Side-chain edits in a minibinder against a Winogradskyella DUF2147 protein

The target was a DUF2147 domain-containing protein from Winogradskyella, possibly represented here by a single domain. Its site consisted of a set of strands and their adjoining loops, with aromatic, aliphatic and charged side chains.

Target sequence: MKHILWLILFCFISNLHSQSILGKWKTIDDETGEEKSIVNIYMKDGKYFGDIVELINPKQSNPLCDVCKGENKDKPVLGMTIIKDMELSDDVYESGTILNPSNGKVYKCQLKLEENNNLLQVRGYVAFFYKTQYWKRVN

Starting binder sequence: QEQSEKSQKEFLQQLAEVLKEMKKKLEERMKEGGDDDDVESAVIEELIEHIEEMIDALEDLFDFEF

A model of the two together, with the target as the first chain:
Amino acid sequence: MKHILWLILFCFISNLHSQSILGKWKTIDDETGEEKSIVNIYMKDGKYFGDIVELINPKQSNPLCDVCKGENKDKPVLGMTIIKDMELSDDVYESGTILNPSNGKVYKCQLKLEENNNLLQVRGYVAFFYKTQYWKRVN
Amino acid sequence: QEQSEKSQKEFLQQLAEVLKEMKKKLEERMKEGGDDDDVESAVIEELIEHIEEMIDALEDLFDFEF
């Protein structure tokens, strides 16, 4: 009897591990379906951020963001923080931004973890218009 | 997923083209109206401005990719 209660408690503890957007994600080129980079999503001071931690088959050995403005101008794309200040509300991350280092544009961002937890919906807004992409979890 | 993403880009492009056609028609209406209705001209100018903002927003989204 005691061992059965211990097993039940262990199962509950195992089920309390919620999936989150934290960790590494492969970004996918919308037009070709090719994997372009790996972004690491992490939390800092109660908000979520994302850094490019790997470039997959880059055409240049150390590409810089010469199209970026401000602090990111002429900085290496590798290591750049492109997701900033995302806030979790219910099951949606919002109120933050995403930077595209290929064009230097910053979009209002929404992130949502899909039901299978291995697919991240990434949505960029300009005004009330939006475009959606999906990134795949690196396991 | 590839088909959905191509459809999304095509939809945004088609919407921008529709908005450009609407702007063109409003500009033609404003020229034909002349000074006959100052309130109509002001409303049409405000609509054109909002349509231009919508076109600009759609065009900024064409390059949203990673």

The binder had 66 residues, arranged mainly as two helices, and initially lacked a confidently modelled pose on the target. All structures and binding outcomes below are computed predictions, with no experimental measurement behind them. Each design was made from the running best and compared with it. Edits always refer to the binder, and residues numbered above 66 always belong to the target.

(1) Introducing Glu5Asn/Leu58Ser/Phe66Ser decreased the predicted affinity. The edits removed a charge from helix 1 and hydrophobic side chains from helix 2 and the C-terminus. Neither design had a reliable pose, so contacts could not explain the decline, and the starting design was retained.

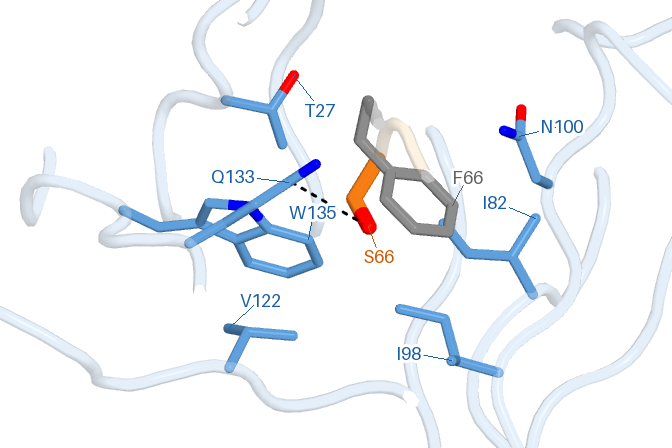
Phe66Ser near target Ile98, Asn100 and Trp135, with the old side chain gray, the new one orange and target residues blue. The close-ups each come from a single predicted structure, whose polar contacts are dashed; only those that persist from model to model count as bonds in the text.

(2) With Leu19Phe/Phe66Ile adopted, the target was predicted to be held more tightly. A credible pose emerged, in which terminal Ile66 lay against Ile98, Asn100, Gln133 and Trp135 and made backbone hydrogen bonds to target Thr27 and Gln133. Phe19, in helix 1, only grazed Phe129. A branched aliphatic side chain plausibly suited the largely hydrophobic patch at the terminus, although neither edit was tested alone. This became the running best.

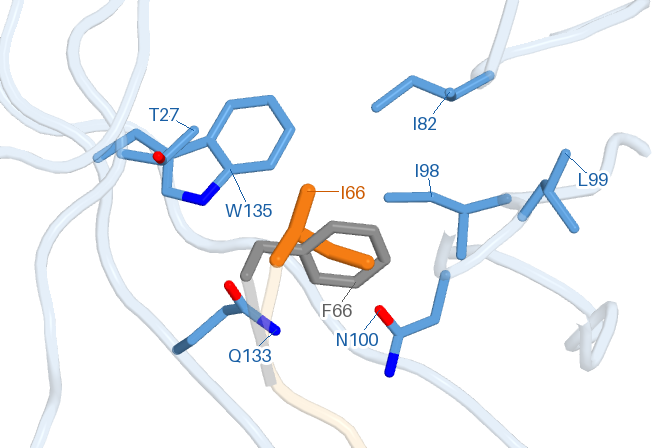
Phe66Ile with target Thr27, Ile98, Asn100, Gln133 and Trp135.

(3) For Glu5Asp/Asp60Tyr/Glu65Asn, the prediction was an improvement over the running best. Glu65, in the binder's tail, had formed a salt bridge with target Lys36 but lay close to the like charges of target Asp29 and Asp30. Neutral Asn65 probably relieved that repulsion, and it hydrogen-bonded to Gln133. In helix 2, Tyr60 exchanged a salt bridge with Lys105 for broader packing on Lys105, Tyr107 and Val126, while Asp5 remained beside target Asp30. All three edits were carried forward.

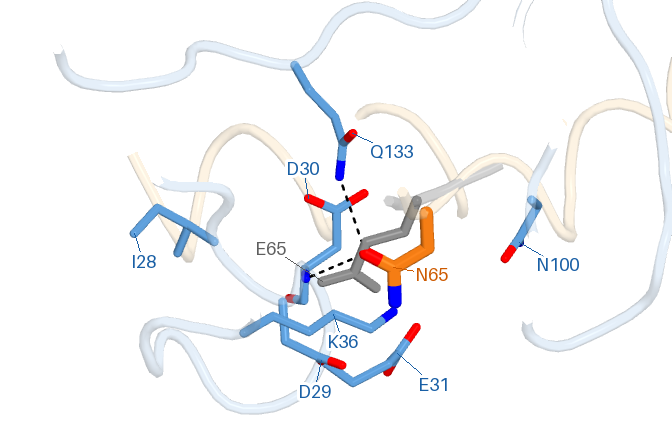
Glu65Asn with target Asp29, Asp30, Lys36 and Gln133.

(4) Provided Tyr60Glu/Ile66Met was present, the binder's hold was expected to loosen. Glu60 still touched Lys105 and Val126 but lost the packing on Tyr107 and the hydrogen bond to the Val106 backbone. Met66 kept the contacts of isoleucine and also reached Leu99, yet its greater flexibility may have carried a cost. The two effects could not be separated, and both edits were discarded.

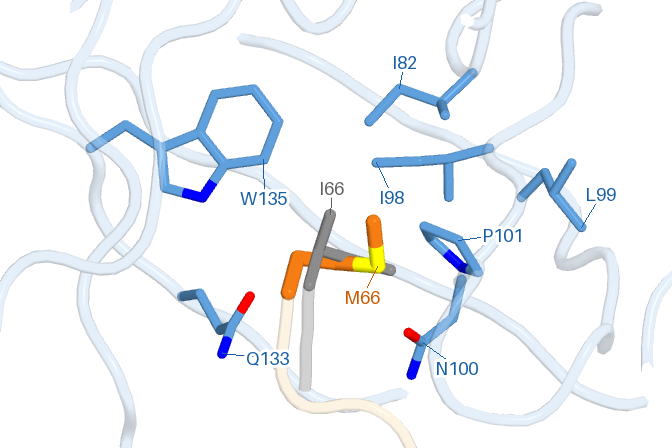
Ile66Met with target Ile98, Leu99, Asn100 and Trp135.

(5) Gln8Glu/Asp63Ser seemed to leave the predicted affinity essentially intact. Glu8, in helix 1, added packing and a hydrogen bond with Thr132. At the end of helix 2, Ser63 replaced the salt bridge to Lys105 with a hydrogen bond and preserved the backbone bonds to Asn100, Asn103 and Tyr107. The charge at position 63 thus appeared dispensable, unless the edits offset each other. The running best was unchanged.

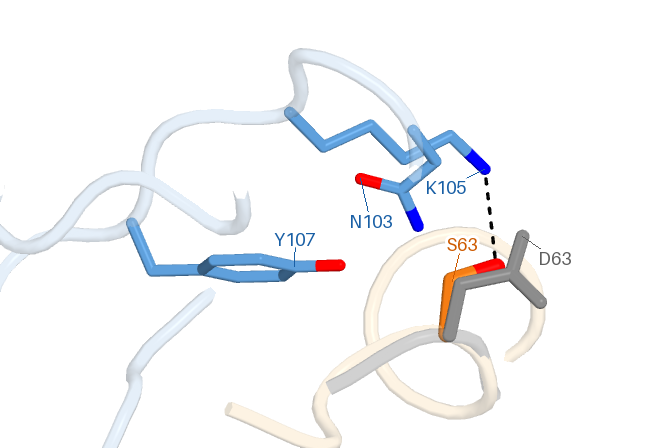
Asp63Ser with target Asn103, Lys105 and Tyr107.

(6) Introducing Asp5Tyr/Gln8Asp/Leu12Val/Leu61Val lowered the computed affinity. Leu61, in helix 2, had packed among Tyr107, Tyr125, Val126, Phe129 and Tyr130, whereas valine no longer reached Tyr107 or Tyr125. Val12 and Asp8 both lost contact with Lys131. Shortening these side chains probably outweighed any benefit from removing the charge at position 5, and the design was set aside.

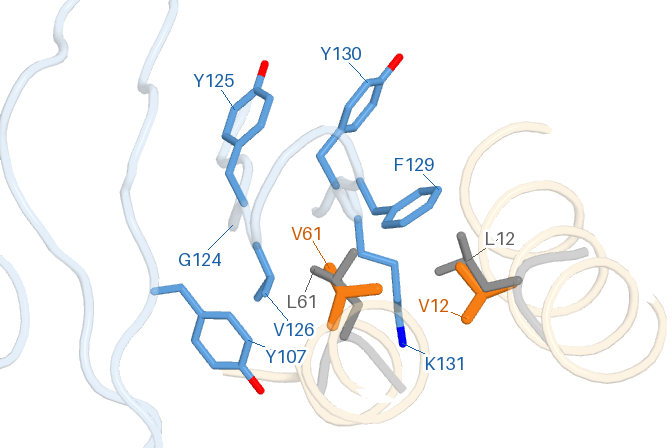
Leu61Val and Leu12Val with target Tyr107, Tyr125, Phe129 and Lys131.

(7) With Asp5Val/Lys9Glu/Leu58Met/Asn65Ser adopted, the target was predicted to be held more weakly. Ser65 made only backbone hydrogen bonds, giving up the interactions of asparagine with target Asp30 and Gln133, which was one plausible cause. The charge reversal at position 9 traded a salt bridge with target Glu31 for one with Lys131. Val5 and Met58 kept the packing partners of their predecessors. No edit was retained.

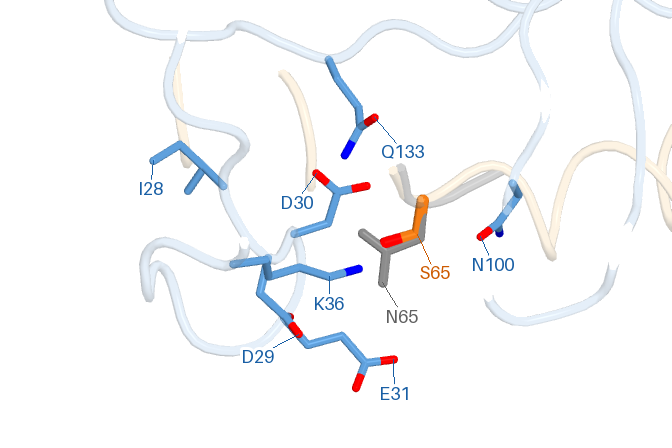
Asn65Ser with target Asp30, Lys36, Asn100 and Gln133.

(8) For Gln1Asn/Ser4Phe/Tyr60Ala, the prediction was a steep decline from the running best. Asn1 lost the N-terminal contact with Tyr134, and Phe4 merely brushed Tyr130. Ala60 kept its contact with Lys105 and its backbone bond to Tyr107 but shed the wider packing of tyrosine. Binder Asp5 and Gln8 also lost packing, suggesting that helix 1 had shifted. No single edit could be blamed, and the combination was dropped.

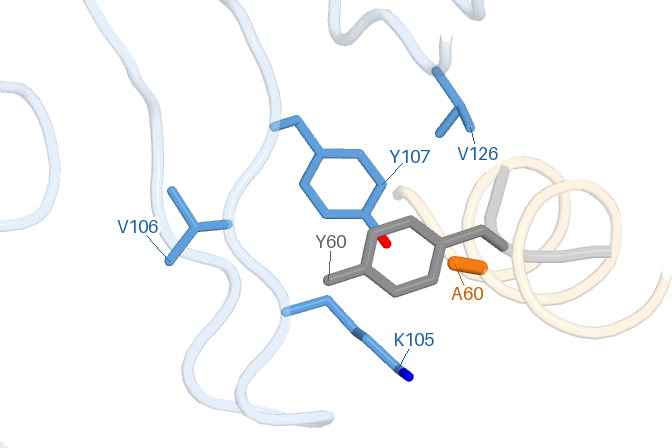
Tyr60Ala with target Lys105, Val106, Tyr107 and Val126.

(9) Provided Asp5Ser/Lys6Arg/Asp63Asn was present, the binder's hold was expected to stay about the same. Ser5 replaced a like-charge approach to target Asp30 with a hydrogen bond, and Arg6 made no lasting contact. Asn63 lost the salt bridge to Lys105 and kept a backbone bond only to Asn100, again suggesting that this charge was not essential. The running best stood.

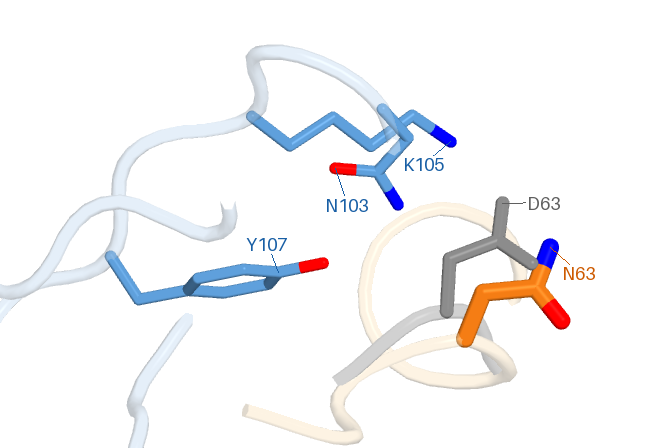
Asp63Asn with target Asn103, Lys105 and Tyr107.

(10) Leu12Tyr/Ala57Ser/Asn65Trp seemed to diminish the predicted affinity severely. The binder could no longer be placed with confidence. Leu12 had rested on Lys131, Ala57 on Val126 and Phe129, and Asn65 among polar partners. Tryptophan may have been too bulky for that polar niche, or serine too polar for the hydrophobic surface, but no pose was available to decide. The edits were rejected.

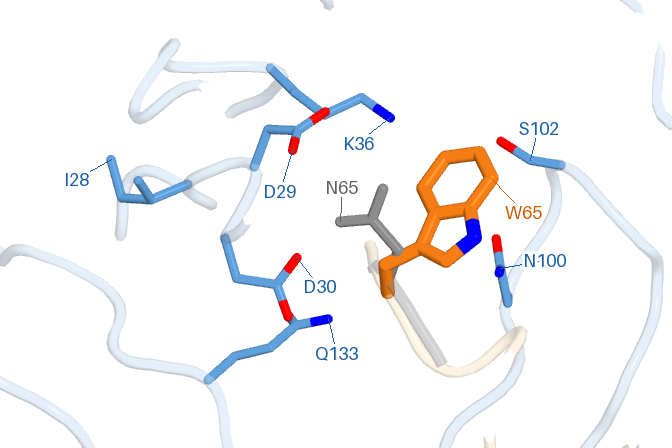
Asn65Trp with target Asp29, Asp30, Lys36 and Gln133.

(11) Introducing Glu2Leu/Ser4Phe/Asp5Glu/Gln8Glu increased the predicted affinity. The start of helix 1 now engaged the target strand running from Lys131 to Tyr134. Phe4 packed on Thr132 and Tyr134, where serine had made no steady contact, and the longer Glu5 reached Gln133 and hydrogen-bonded to the Tyr134 backbone. Glu8 bonded to Thr132, while Leu2 settled against target Asp30 and Gly33. Since Phe4 and Glu8 had each appeared earlier without a gain, the edits probably worked together. This became the running best.

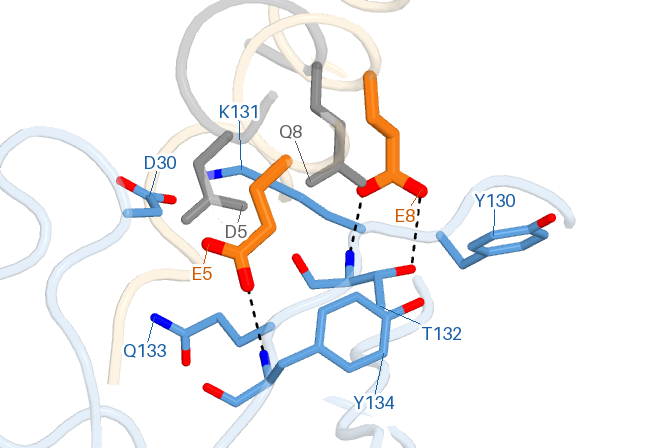
Asp5Glu and Gln8Glu with target Asp30 and Lys131 to Tyr134.

(12) With Lys6Arg/Glu46Ala adopted, the target was predicted to be held less tightly. Arg6 lost the marginal contact of lysine with target Asp30 and Glu31, and position 46 in helix 2 had no steady target contact in either form. Binder Phe4 lost its packing on Thr132 and Tyr134, and Glu5 its packing on Gln133, so the effect was probably indirect. Neither edit was kept.

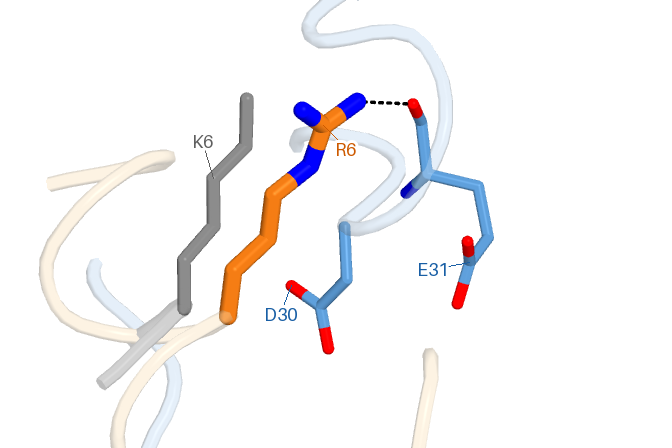
Lys6Arg with target Asp30 and Glu31.

(13) For Leu2Arg/Leu15His/Glu59Thr/Asn65Gln, the prediction was a large decline from the running best. Arg2 left target Asp30 and Gly33, and His15 lost the contact of leucine with Phe129, so both polar replacements gave up packing. The longer Gln65 bonded to the backbone of target Ile28 and Asp30 but no longer to Gln133. Thr59 made no steady contact, and Phe4 again disengaged. The design was discarded.

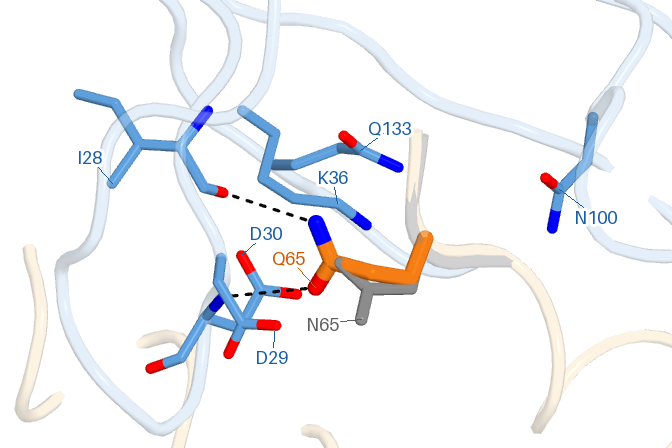
Asn65Gln with target Ile28, Asp29, Asp30 and Gln133.

(14) Provided Lys6Arg/Asp63Gly was present, the binder's hold was expected to loosen greatly. No dependable pose remained. Asp63 had paired with Lys105 and made backbone bonds to Asn100, Asn103 and Tyr107. Because designs with serine or asparagine here had held their ground, the flexibility of glycine was a likelier cause than the lost charge, although Arg6 may have contributed. The running best was retained.

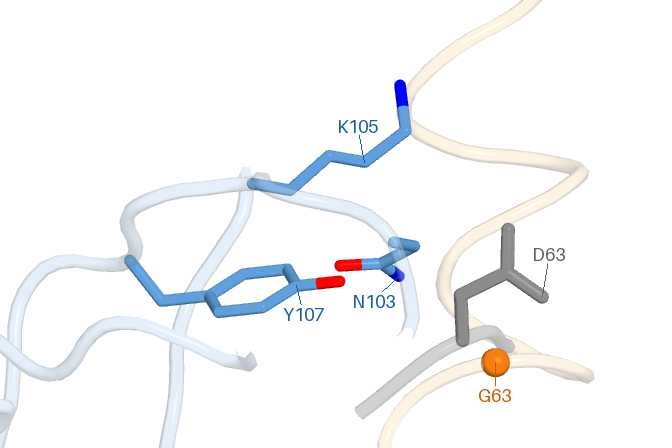
Asp63Gly with target Asn103, Lys105 and Tyr107.

(15) Leu26Asn/Gly33Ile seemed to diminish the computed affinity. Neither position, in helix 1 and the binder's connecting loop respectively, had steady target contact before or after. Nevertheless, Leu2 lost target Gly33, and Phe4 lost Thr132 and Tyr134. Removing a helix leucine and a flexible loop glycine may have disturbed the binder's own fold. The edits were not kept.

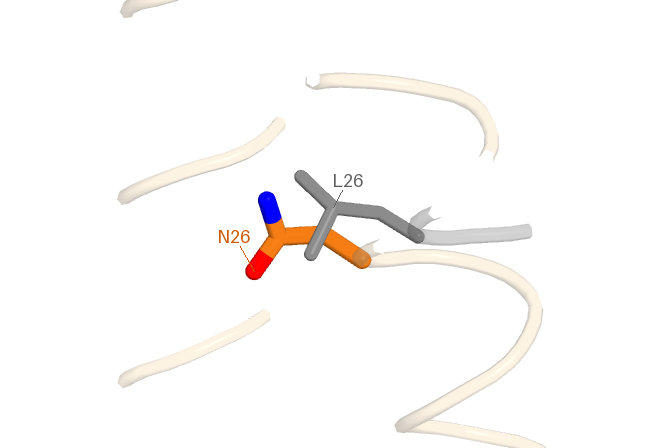
Leu26Asn, with no target residue close enough to be drawn.

(16) Introducing Val39Pro/Ala42Lys/Asp63Gly sharply decreased the predicted affinity. The pose again became uncertain. Positions 39 and 42 had lain away from the target, but proline could have distorted helix 2. Gly63 was shared with design 14, which strengthened the suspicion against it without isolating it. This design was also dropped.

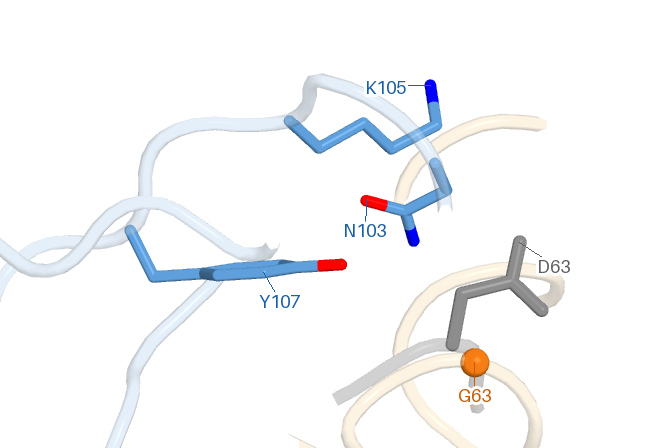
Asp63Gly with target Asn103, Lys105 and Tyr107.

(17) With His50Phe/Tyr60Ala/Phe62Ile adopted, the target was predicted to be held more tightly. The contacts offered little explanation. Phe50 only grazed Phe128, Ile62 lost a backbone bond to Lys131, and Ala60 kept just its Lys105 packing and backbone bond to Tyr107. Binder Lys9 gained a salt bridge with target Asp30, while Asp63 lost its own with Lys105. Alanine may have favored helix 2, and its presence showed that the tyrosine removed in design 8 was not indispensable. These edits were carried forward.

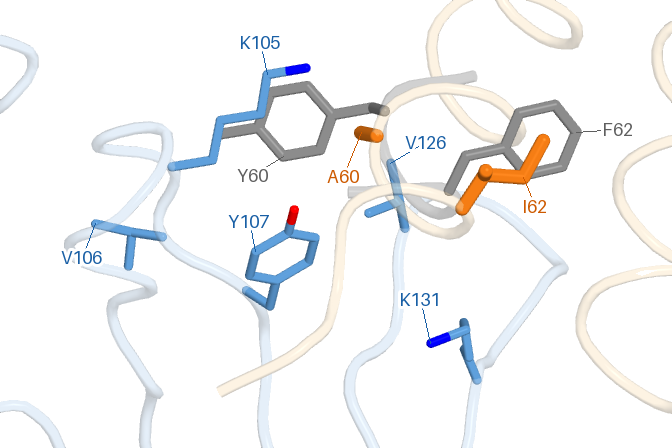
Tyr60Ala and Phe62Ile with target Lys105, Tyr107, Val126 and Lys131.

(18) For Gln1Asn/Lys24Ala, the prediction was no clear departure from the running best. The shorter Asn1 retained Tyr134 but lost Leu119, suggesting that the latter contact mattered little. Position 24, in helix 1, remained away from the target. The running best was unchanged.

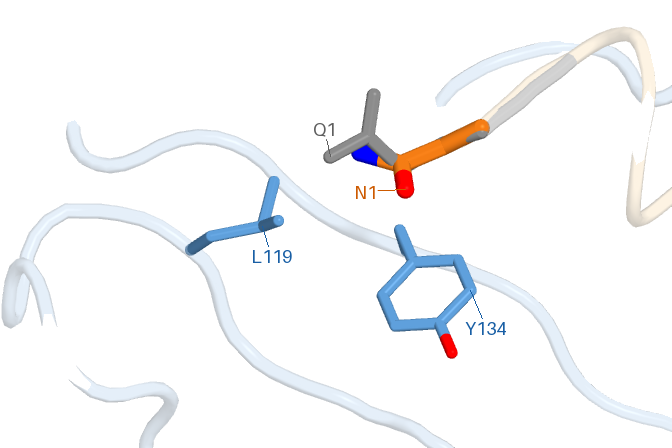
Gln1Asn with target Leu119 and Tyr134.

(19) Provided Met54Lys/Ala60Gly was present, the binder's hold was expected to loosen markedly. Met54 had packed on Phe128 and Phe129, whereas charged lysine made no steady contact with these rings. Gly60 kept the backbone bond to Tyr107 but lost Lys105 and may have destabilized helix 2. Either change could have been responsible, and neither was retained.

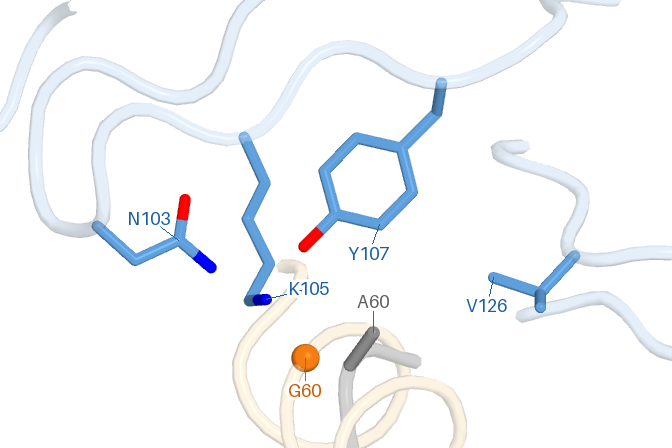
Ala60Gly with target Lys105, Tyr107 and Val126.

Design 17 was the best overall, with a confidently modelled interface and a predicted affinity far above that of the start. It carried Glu2Leu/Ser4Phe/Gln8Glu/Leu19Phe/His50Phe/Asp60Ala/Phe62Ile/Glu65Asn/Phe66Ile, position 5 having returned to glutamate.

Final binder sequence: QLQFEKSEKEFLQQLAEVFKEMKKKLEERMKEGGDDDDVESAVIEELIEFIEEMIDALEALIDFNI

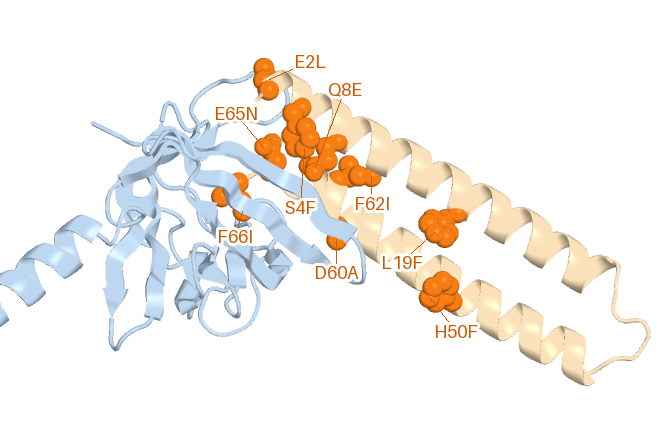
The whole final complex, with the target pale blue, the binder pale orange and side chains that differ from the start as orange spheres.

Although the edits were never tested singly, the predictions favored a binder that engaged three regions. Around target Val126, Phe128 and Phe129, they favored hydrophobic side chains: binder Leu15, Phe19, Met54, Ala57 and Leu58, with Leu61 long enough to reach Tyr107 and Tyr125. Along Lys131 to Tyr134, they favored aromatic Phe4, the long hydrogen-bonding side chains of Glu5 and Glu8, and Leu12, with Leu2 and Lys9 meeting the neighboring acidic loop. In the tail, they favored Phe64 and Ile66 packed near Ile98, and neutral Asn65 bonding to target Asp29, Asp30 and Gln133.

Position 60 accommodated tyrosine or alanine depending on its context, and position 63 did not appear to need a charge. The predictions disfavored designs with glycine at either position, polar residues facing the target's phenylalanines, shorter side chains at positions 12 and 61, or replacements for Asn65. They also argued against edits likely to disturb the binder's helices or connecting loop, even far from the interface.